# A nanobody against a DUF1934 protein, side chain by side chain

The target is a DUF1934 domain-containing protein from Bacillaceae. Its site is a set of strands and adjoining loops, where aromatic and aliphatic side chains lie among polar and acidic ones.

Target sequence: MAQPLKKSVHVRLKSTICHPNVEKETFDIETTGELTLKGNQSYLVYEEVQDEKIVRTTVKLGGKSALILRSGGVKMRLPFESGELQTGSYDTDYGTLMITTNTTHLHFEDGYFHVEYELLINDEVAGTYTLELIYTEAD

Starting nanobody (VHH): EVQLVESGGGLVQPGGSLTLSCAASGFSISRYFLAWYRQAPGKKRELVAYIMLSGSTPYMKSVKGRFTISRDNAKNSVYLQMNSLRAEDTAVYYCAAINLHAWTSYWGQGTLVTVSS

Predicted structure:
Amino acid sequence: MAQPLKKSVHVRLKSTICHPNVEKETFDIETTGELTLKGNQSYLVYEEVQDEKIVRTTVKLGGKSALILRSGGVKMRLPFESGELQTGSYDTDYGTLMITTNTTHLHFEDGYFHVEYELLINDEVAGTYTLELIYTEAD
Amino acid sequence: EVQLVESGGGLVQPGGSLTLSCAASGFSISRYFLAWYRQAPGKKRELVAYIMLSGSTPYMKSVKGRFTISRDNAKNSVYLQMNSLRAEDTAVYYCAAINLHAWTSYWGQGTLVTVSS
Repeated sequence: MAQPLKKSVHVRLKSTICHPNVEKETFDIETTGELTLKGNQSYLVYEEVQDEKIVRTTVKLGGKSALILRSGGVKMRLPFESGELQTGSYDTDYGTLMITTNTTHLHFEDGYFHVEYELLINDEVAGTYTLELIYTEAD
Repeated sequence: EVQLVESGGGLVQPGGSLTLSCAASGFSISRYFLAWYRQAPGKKRELVAYIMLSGSTPYMKSVKGRFTISRDNAKNSVYLQMNSLRAEDTAVYYCAAINLHAWTSYWGQGTLVTVSS
């Protein structure tokens, strides 16, 4: 059994949110994070500040799937598997909302994660997302 | 200070109408997903309506055709027009602004709507 390997990383995050007939919104953020390698799985953890809250994001990668977990004033679960509708969740102080991801592109390799998906609420598309993460070992 | 403040709730007879308003301060709603939720006594909070950046306005099935959500980015406000009110619409109504990137949110304190004879 291999021990988990943890290392500090620099993270470059690019996120694009698109809606029909609306100018897309783009985020380009640099932060630091921690990469944990455990068996065939990778866990990338990073933080960002949004709406005056520290949001902690965990990206779990393994096999042909990925999972994004967010915490920090919200608790969110986004599962991804290419070509599949997956059920996630969005928890607020006031209750849970079940959401669906429709993953249209998923690719990851050492130091790189790229997902494109539609997010659905009540069977309607709430947005179309592209998320790209580049992470490199910090000295 | 960041705030969402709801107003316009009150007592109304069945079949009546109310307009709820939600004014934002300390941030611009223009980049936010805006929603109205409600919570009836002893019930879970439920999504009523939301308005996408595109202007599309999905509604909860039980309110479709009776309620209309709208936004006015210039006044930094979101509205819920409620028509043909029924007793089952009695609830505290909350507005929310949801960051579509990280899904953090701002919430109002709520405004009570009572539909009763």

Every structure and binding outcome here comes from computation rather than experiment. Numbering is sequential along each chain, with no antibody scheme applied.

At the start, the binder's CDR3 sets W103 against target M76, Y90, L119 and I121, while CDR1, CDR2 and the framework add further contacts. Each step alters the best design so far, the template, and is compared with it.

## The far end of CDR3

With S105Q in place, the binder is predicted to underperform the template. The CDR3 serine hydrogen-bonds through its backbone to target K53. The glutamine variant cannot be placed reliably, so its contacts offer no explanation.

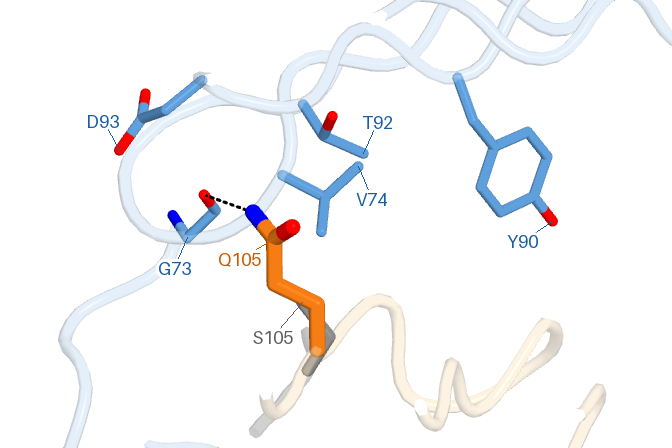
S105Q with target Y90, T92 and D93, showing the old side chain in gray, the new one in orange and target residues in blue. Dashes in these pictures mark polar contacts in a single prediction; only those that persist from model to model count as bonds in the text.

Variant T104Y/S105Q behaves in the model as a compromised binder. Binder T104 hydrogen-bonds to target D51 and rests against D51 and K53, an arrangement a bulky tyrosine might disturb. The pose is again uncertain, though, and S105Q is already unfavorable alone.

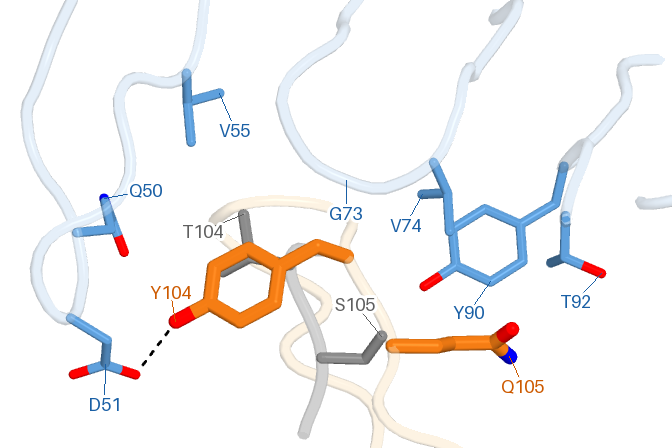
T104Y and S105Q with target Q50, D51 and Y90.

Predicted affinity after S105R stands far below that of the template. A long, charged side chain may be hard to fit where serine sits by target K53, but no dependable structure supports that inference. The starting design remains the template.

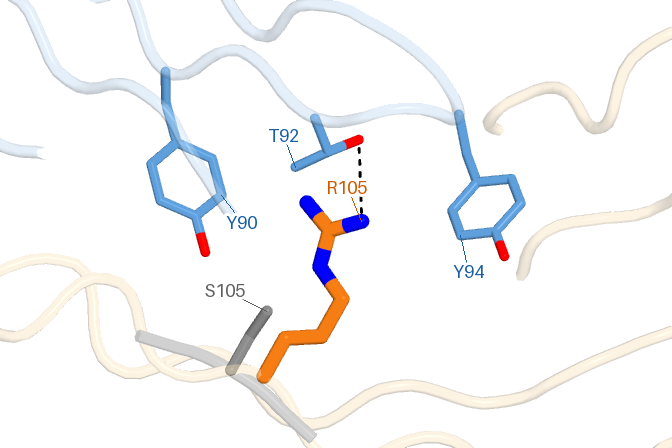
S105R with target Y90, T92 and Y94.

## Around the target's H19 loop

With L53V in place, the binder is predicted to outbind the template by a wide margin. In CDR2, leucine leans on target H19, while valine touches both H19 and V22. Elsewhere, binder Y37 gains target G95 and binder W103 gains target I99, suggesting that the shorter, branched side chain lets the whole face settle closer. L53V is carried forward.

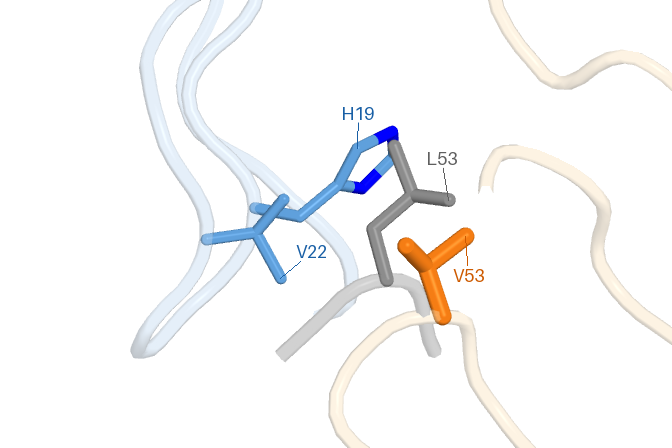
L53V with target H19 and V22.

Variant S54I/L100N is modelled as a severely compromised binder. CDR2 position 54 trades target P20 for V22. In CDR3, asparagine gives up leucine's packing against target H19, meets I17 and hydrogen-bonds to E25, keeping the backbone bond to Y129. Binder F33 and Y37 also lose contacts along target G95 to L97. Burying a polar amide may be costly, but this step cannot separate the two changes.

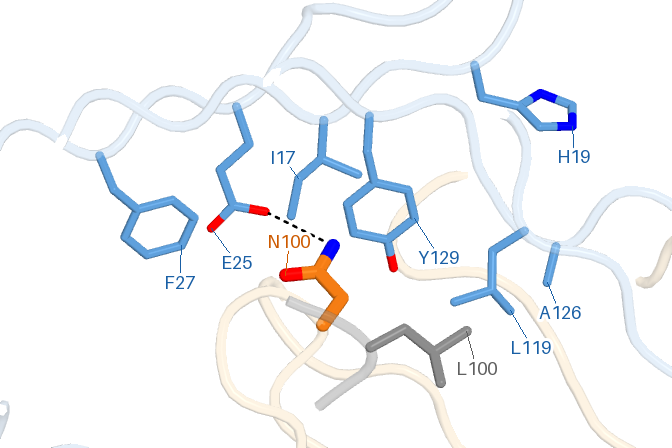
L100N with target I17, H19, E25 and Y129.

## The middle of CDR3 and neighboring CDR1

Computed affinity after W103M stands below that of the template. Tryptophan lies among target M76, Y90, I99 and L119, with a backbone hydrogen bond to Y90. Methionine keeps only M76 of these and turns toward V55, R70, S71, V74 and K75, while binder L100 loses its bond to target Y129. A slim, flexible chain probably cannot seat the loop as the broad indole does.

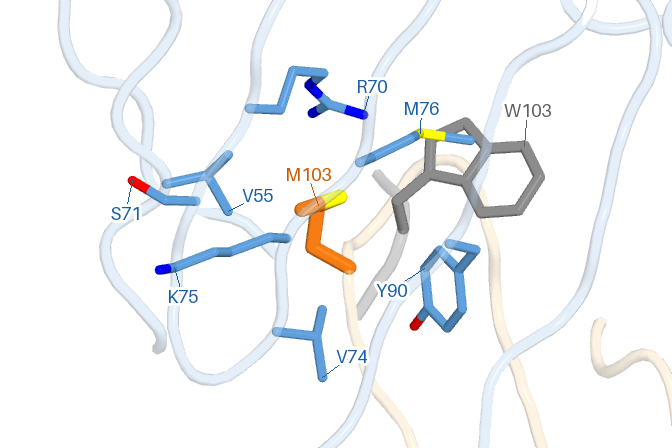
W103M with target V55, R70, M76 and Y90.

With A102T in place, the binder is expected to outbind the template. Alanine rests against target Q50, whereas threonine only grazes F27, Q50 and R70, which explains little. The benefit may come from a shift of the loop: binder H101 picks up target S15, T16 and E25, although binder T104 and S105 lose their bonds to target D51 and K53. A102T joins the template.

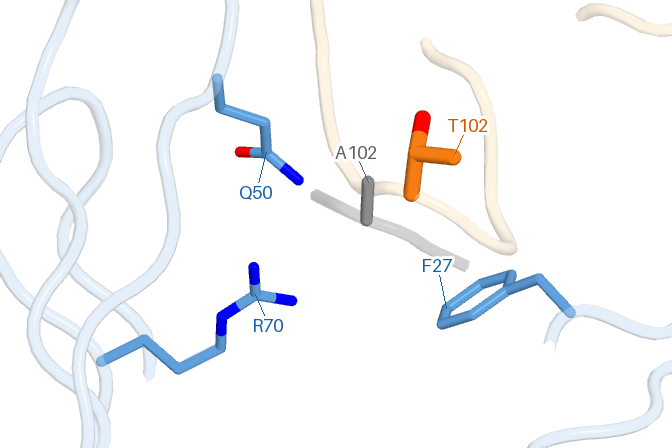
A102T with target F27, Q50 and R70.

Variant F33I behaves as a weaker binder in the prediction. The CDR1 phenylalanine covers target L97 and I121, and isoleucine scarcely reaches either. Binder R31 also loses its salt bridge to target E25. This hydrophobic patch seems to need the ring's reach.

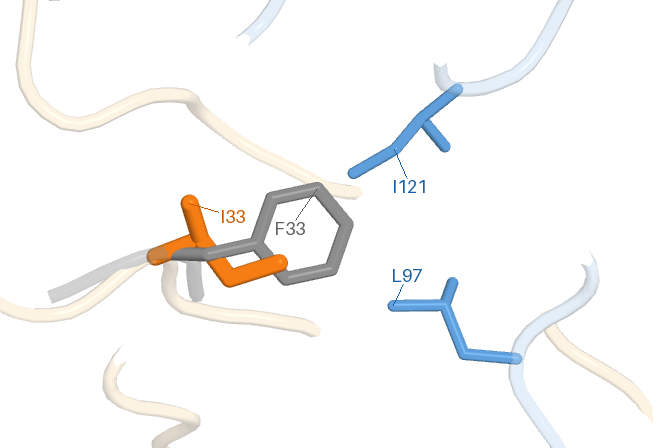
F33I with target L97 and I121.

## The flanks of CDR3 and CDR2

Predicted affinity after S105E falls below that of the template. By now the serine sits against target Y90 and hydrogen-bonds to it. Glutamate bonds to both Y90 and T92, but its packing moves to T92, and binder R31, Y37 and Y50 each lose an interaction. The added bond apparently fails to repay those losses.

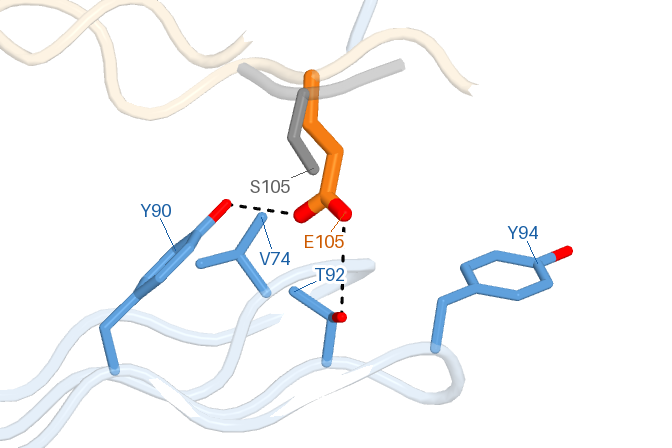
S105E with target Y90, T92 and Y94.

With T104V in place, the binder is predicted to roughly match the template. Both of these similarly shaped side chains merely brush target Q50, D51 and Y90. With the earlier bond to D51 already gone, the hydroxyl seems to contribute little. The template keeps threonine.

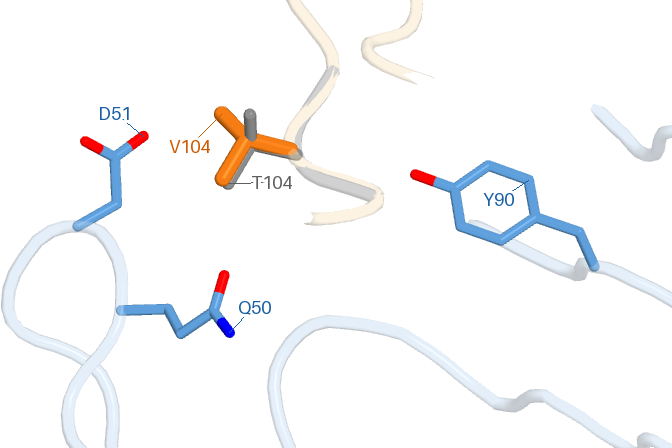
T104V with target Q50, D51 and Y90.

Variant P58G is modelled as about equivalent to the template. The CDR2 proline only skims target N122, and glycine makes no lasting contact, so there is probably little to lose here. The change is not kept.

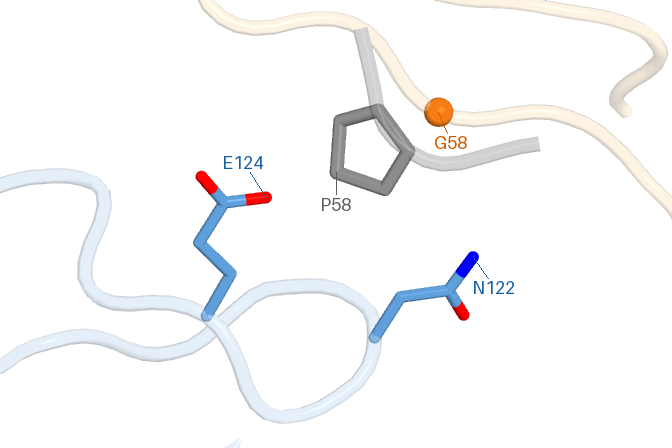
P58G with target N122 and E124.

## The target's S15 and E25 strands and N122 loop

Computed affinity after Y50L with H101L stands above that of the template. In CDR2, leucine gives up tyrosine's packing and hydrogen bond to target I121 but stays on N122, while binder M52 gains I121. In CDR3, leucine loses histidine's hydrogen bonds to target S15 yet still covers S15 to I17 and E25 to F27. A nonpolar side chain plausibly suits I17 and F27, though neither change can be credited alone. Both are carried forward.

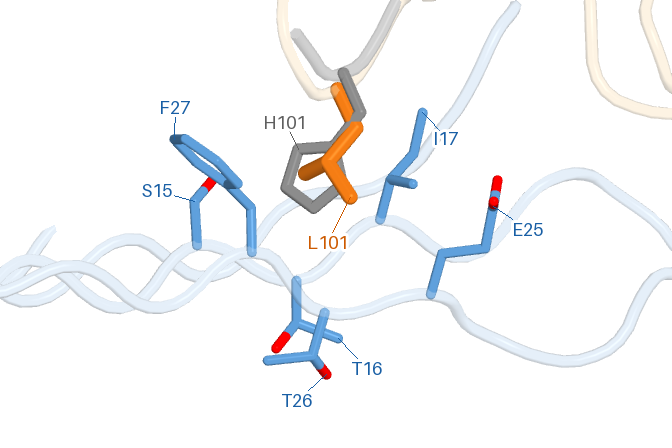
H101L with target S15, I17, E25 and F27.

With L50Y and L101K in place, the binder is expected to underperform the template. The restored tyrosine touches target I121 again, without its former hydrogen bond. Lysine forms a salt bridge with target E25 and keeps I17 and F27, but leaves S15, T16 and T26. The charge pair may not compensate for the narrower coverage, although position 50 could also be responsible.

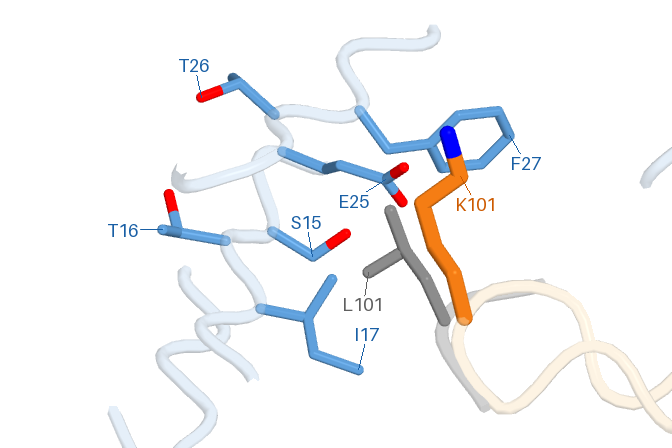
L101K with target I17, E25 and F27.

## Along the length of CDR3

Variant Y106K behaves in the model much like the template. Tyrosine has only a glancing contact with target D51, and lysine finds no stable partner despite that nearby acid. The position looks peripheral, and the tyrosine stays.

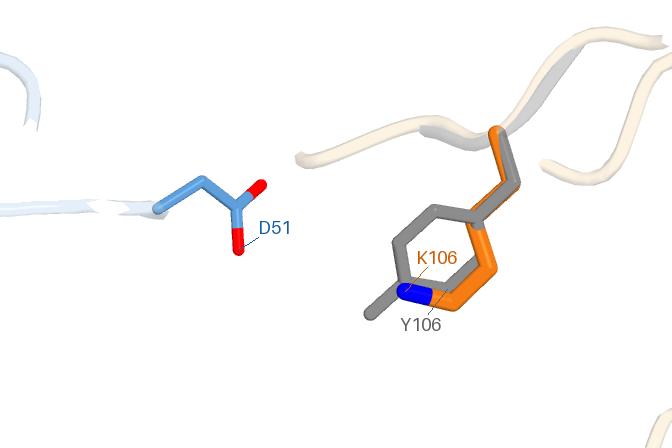
Y106K with target D51.

Predicted affinity after L100A stands below that of the template. The backbone bond to target Y129 survives, but alanine loses leucine's contacts with H19 and I121. Binder F33 moves off target L97 and I121 toward H19 and A126, perhaps into the vacated space. The leucine's bulk seems to matter in its own right.

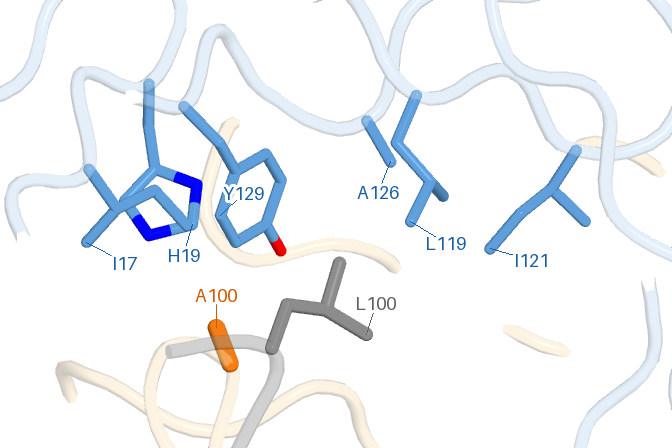
L100A with target H19, I121 and Y129.

With I98Y and W103F in place, the binder is predicted to fall far short of the template. Tyrosine keeps isoleucine's contact with target Y90 and adds L97, which binder F33 loses. Phenylalanine retains M76 and the backbone bond to Y90, but exchanges packing against Y90, I99 and L119 for R70 and L78. This echoes W103M, though crowding by the tyrosine could also contribute.

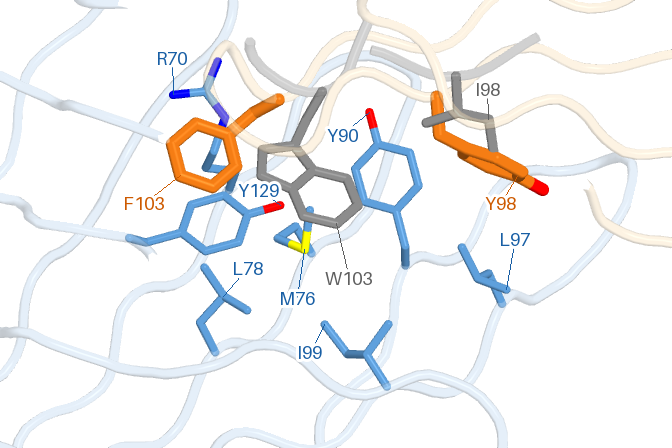
W103F and I98Y with target R70, M76, Y90 and L97.

## The assembled interface

The best design overall carries Y50L, L53V, H101L and A102T. Its modelled interface is confident, and its predicted binding is far better than that of the start.

Final nanobody: EVQLVESGGGLVQPGGSLTLSCAASGFSISRYFLAWYRQAPGKKRELVALIMVSGSTPYMKSVKGRFTISRDNAKNSVYLQMNSLRAEDTAVYYCAAINLLTWTSYWGQGTLVTVSS

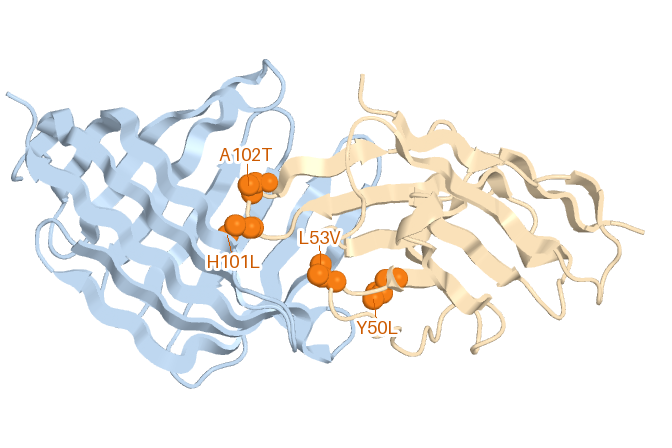
The whole final complex, with the target pale blue, the binder pale orange and side chains that differ from the start as orange spheres.

## What this target wants from a binder

The predictions favor a large hydrophobic center. Binder W103 lies among target M76, Y90, I99 and L119, binder L100 spans target H19 and I121, and binder F33 covers target L97 and I121. Every variant that replaces one of them fares worse, even when the substitute is nonpolar. Backbone hydrogen bonds from CDR3 to target Y90 and Y129 accompany this packing.

Around that center, the predictions favor compact, branched side chains: valine at binder position 53 beside target H19 and V22, and threonine at 102 beside target F27 and Q50. Leucines at 50 and 101 are favored as a pair, facing target N122 and the I17/F27 surface respectively.

Binder position 105 does best as a small serine, ahead of glutamine, glutamate and especially arginine, while 58, 104 and 106 tolerate the single changes tried where they make little contact. Above all, the predictions argue against trading established packing for an extra hydrogen bond or salt bridge.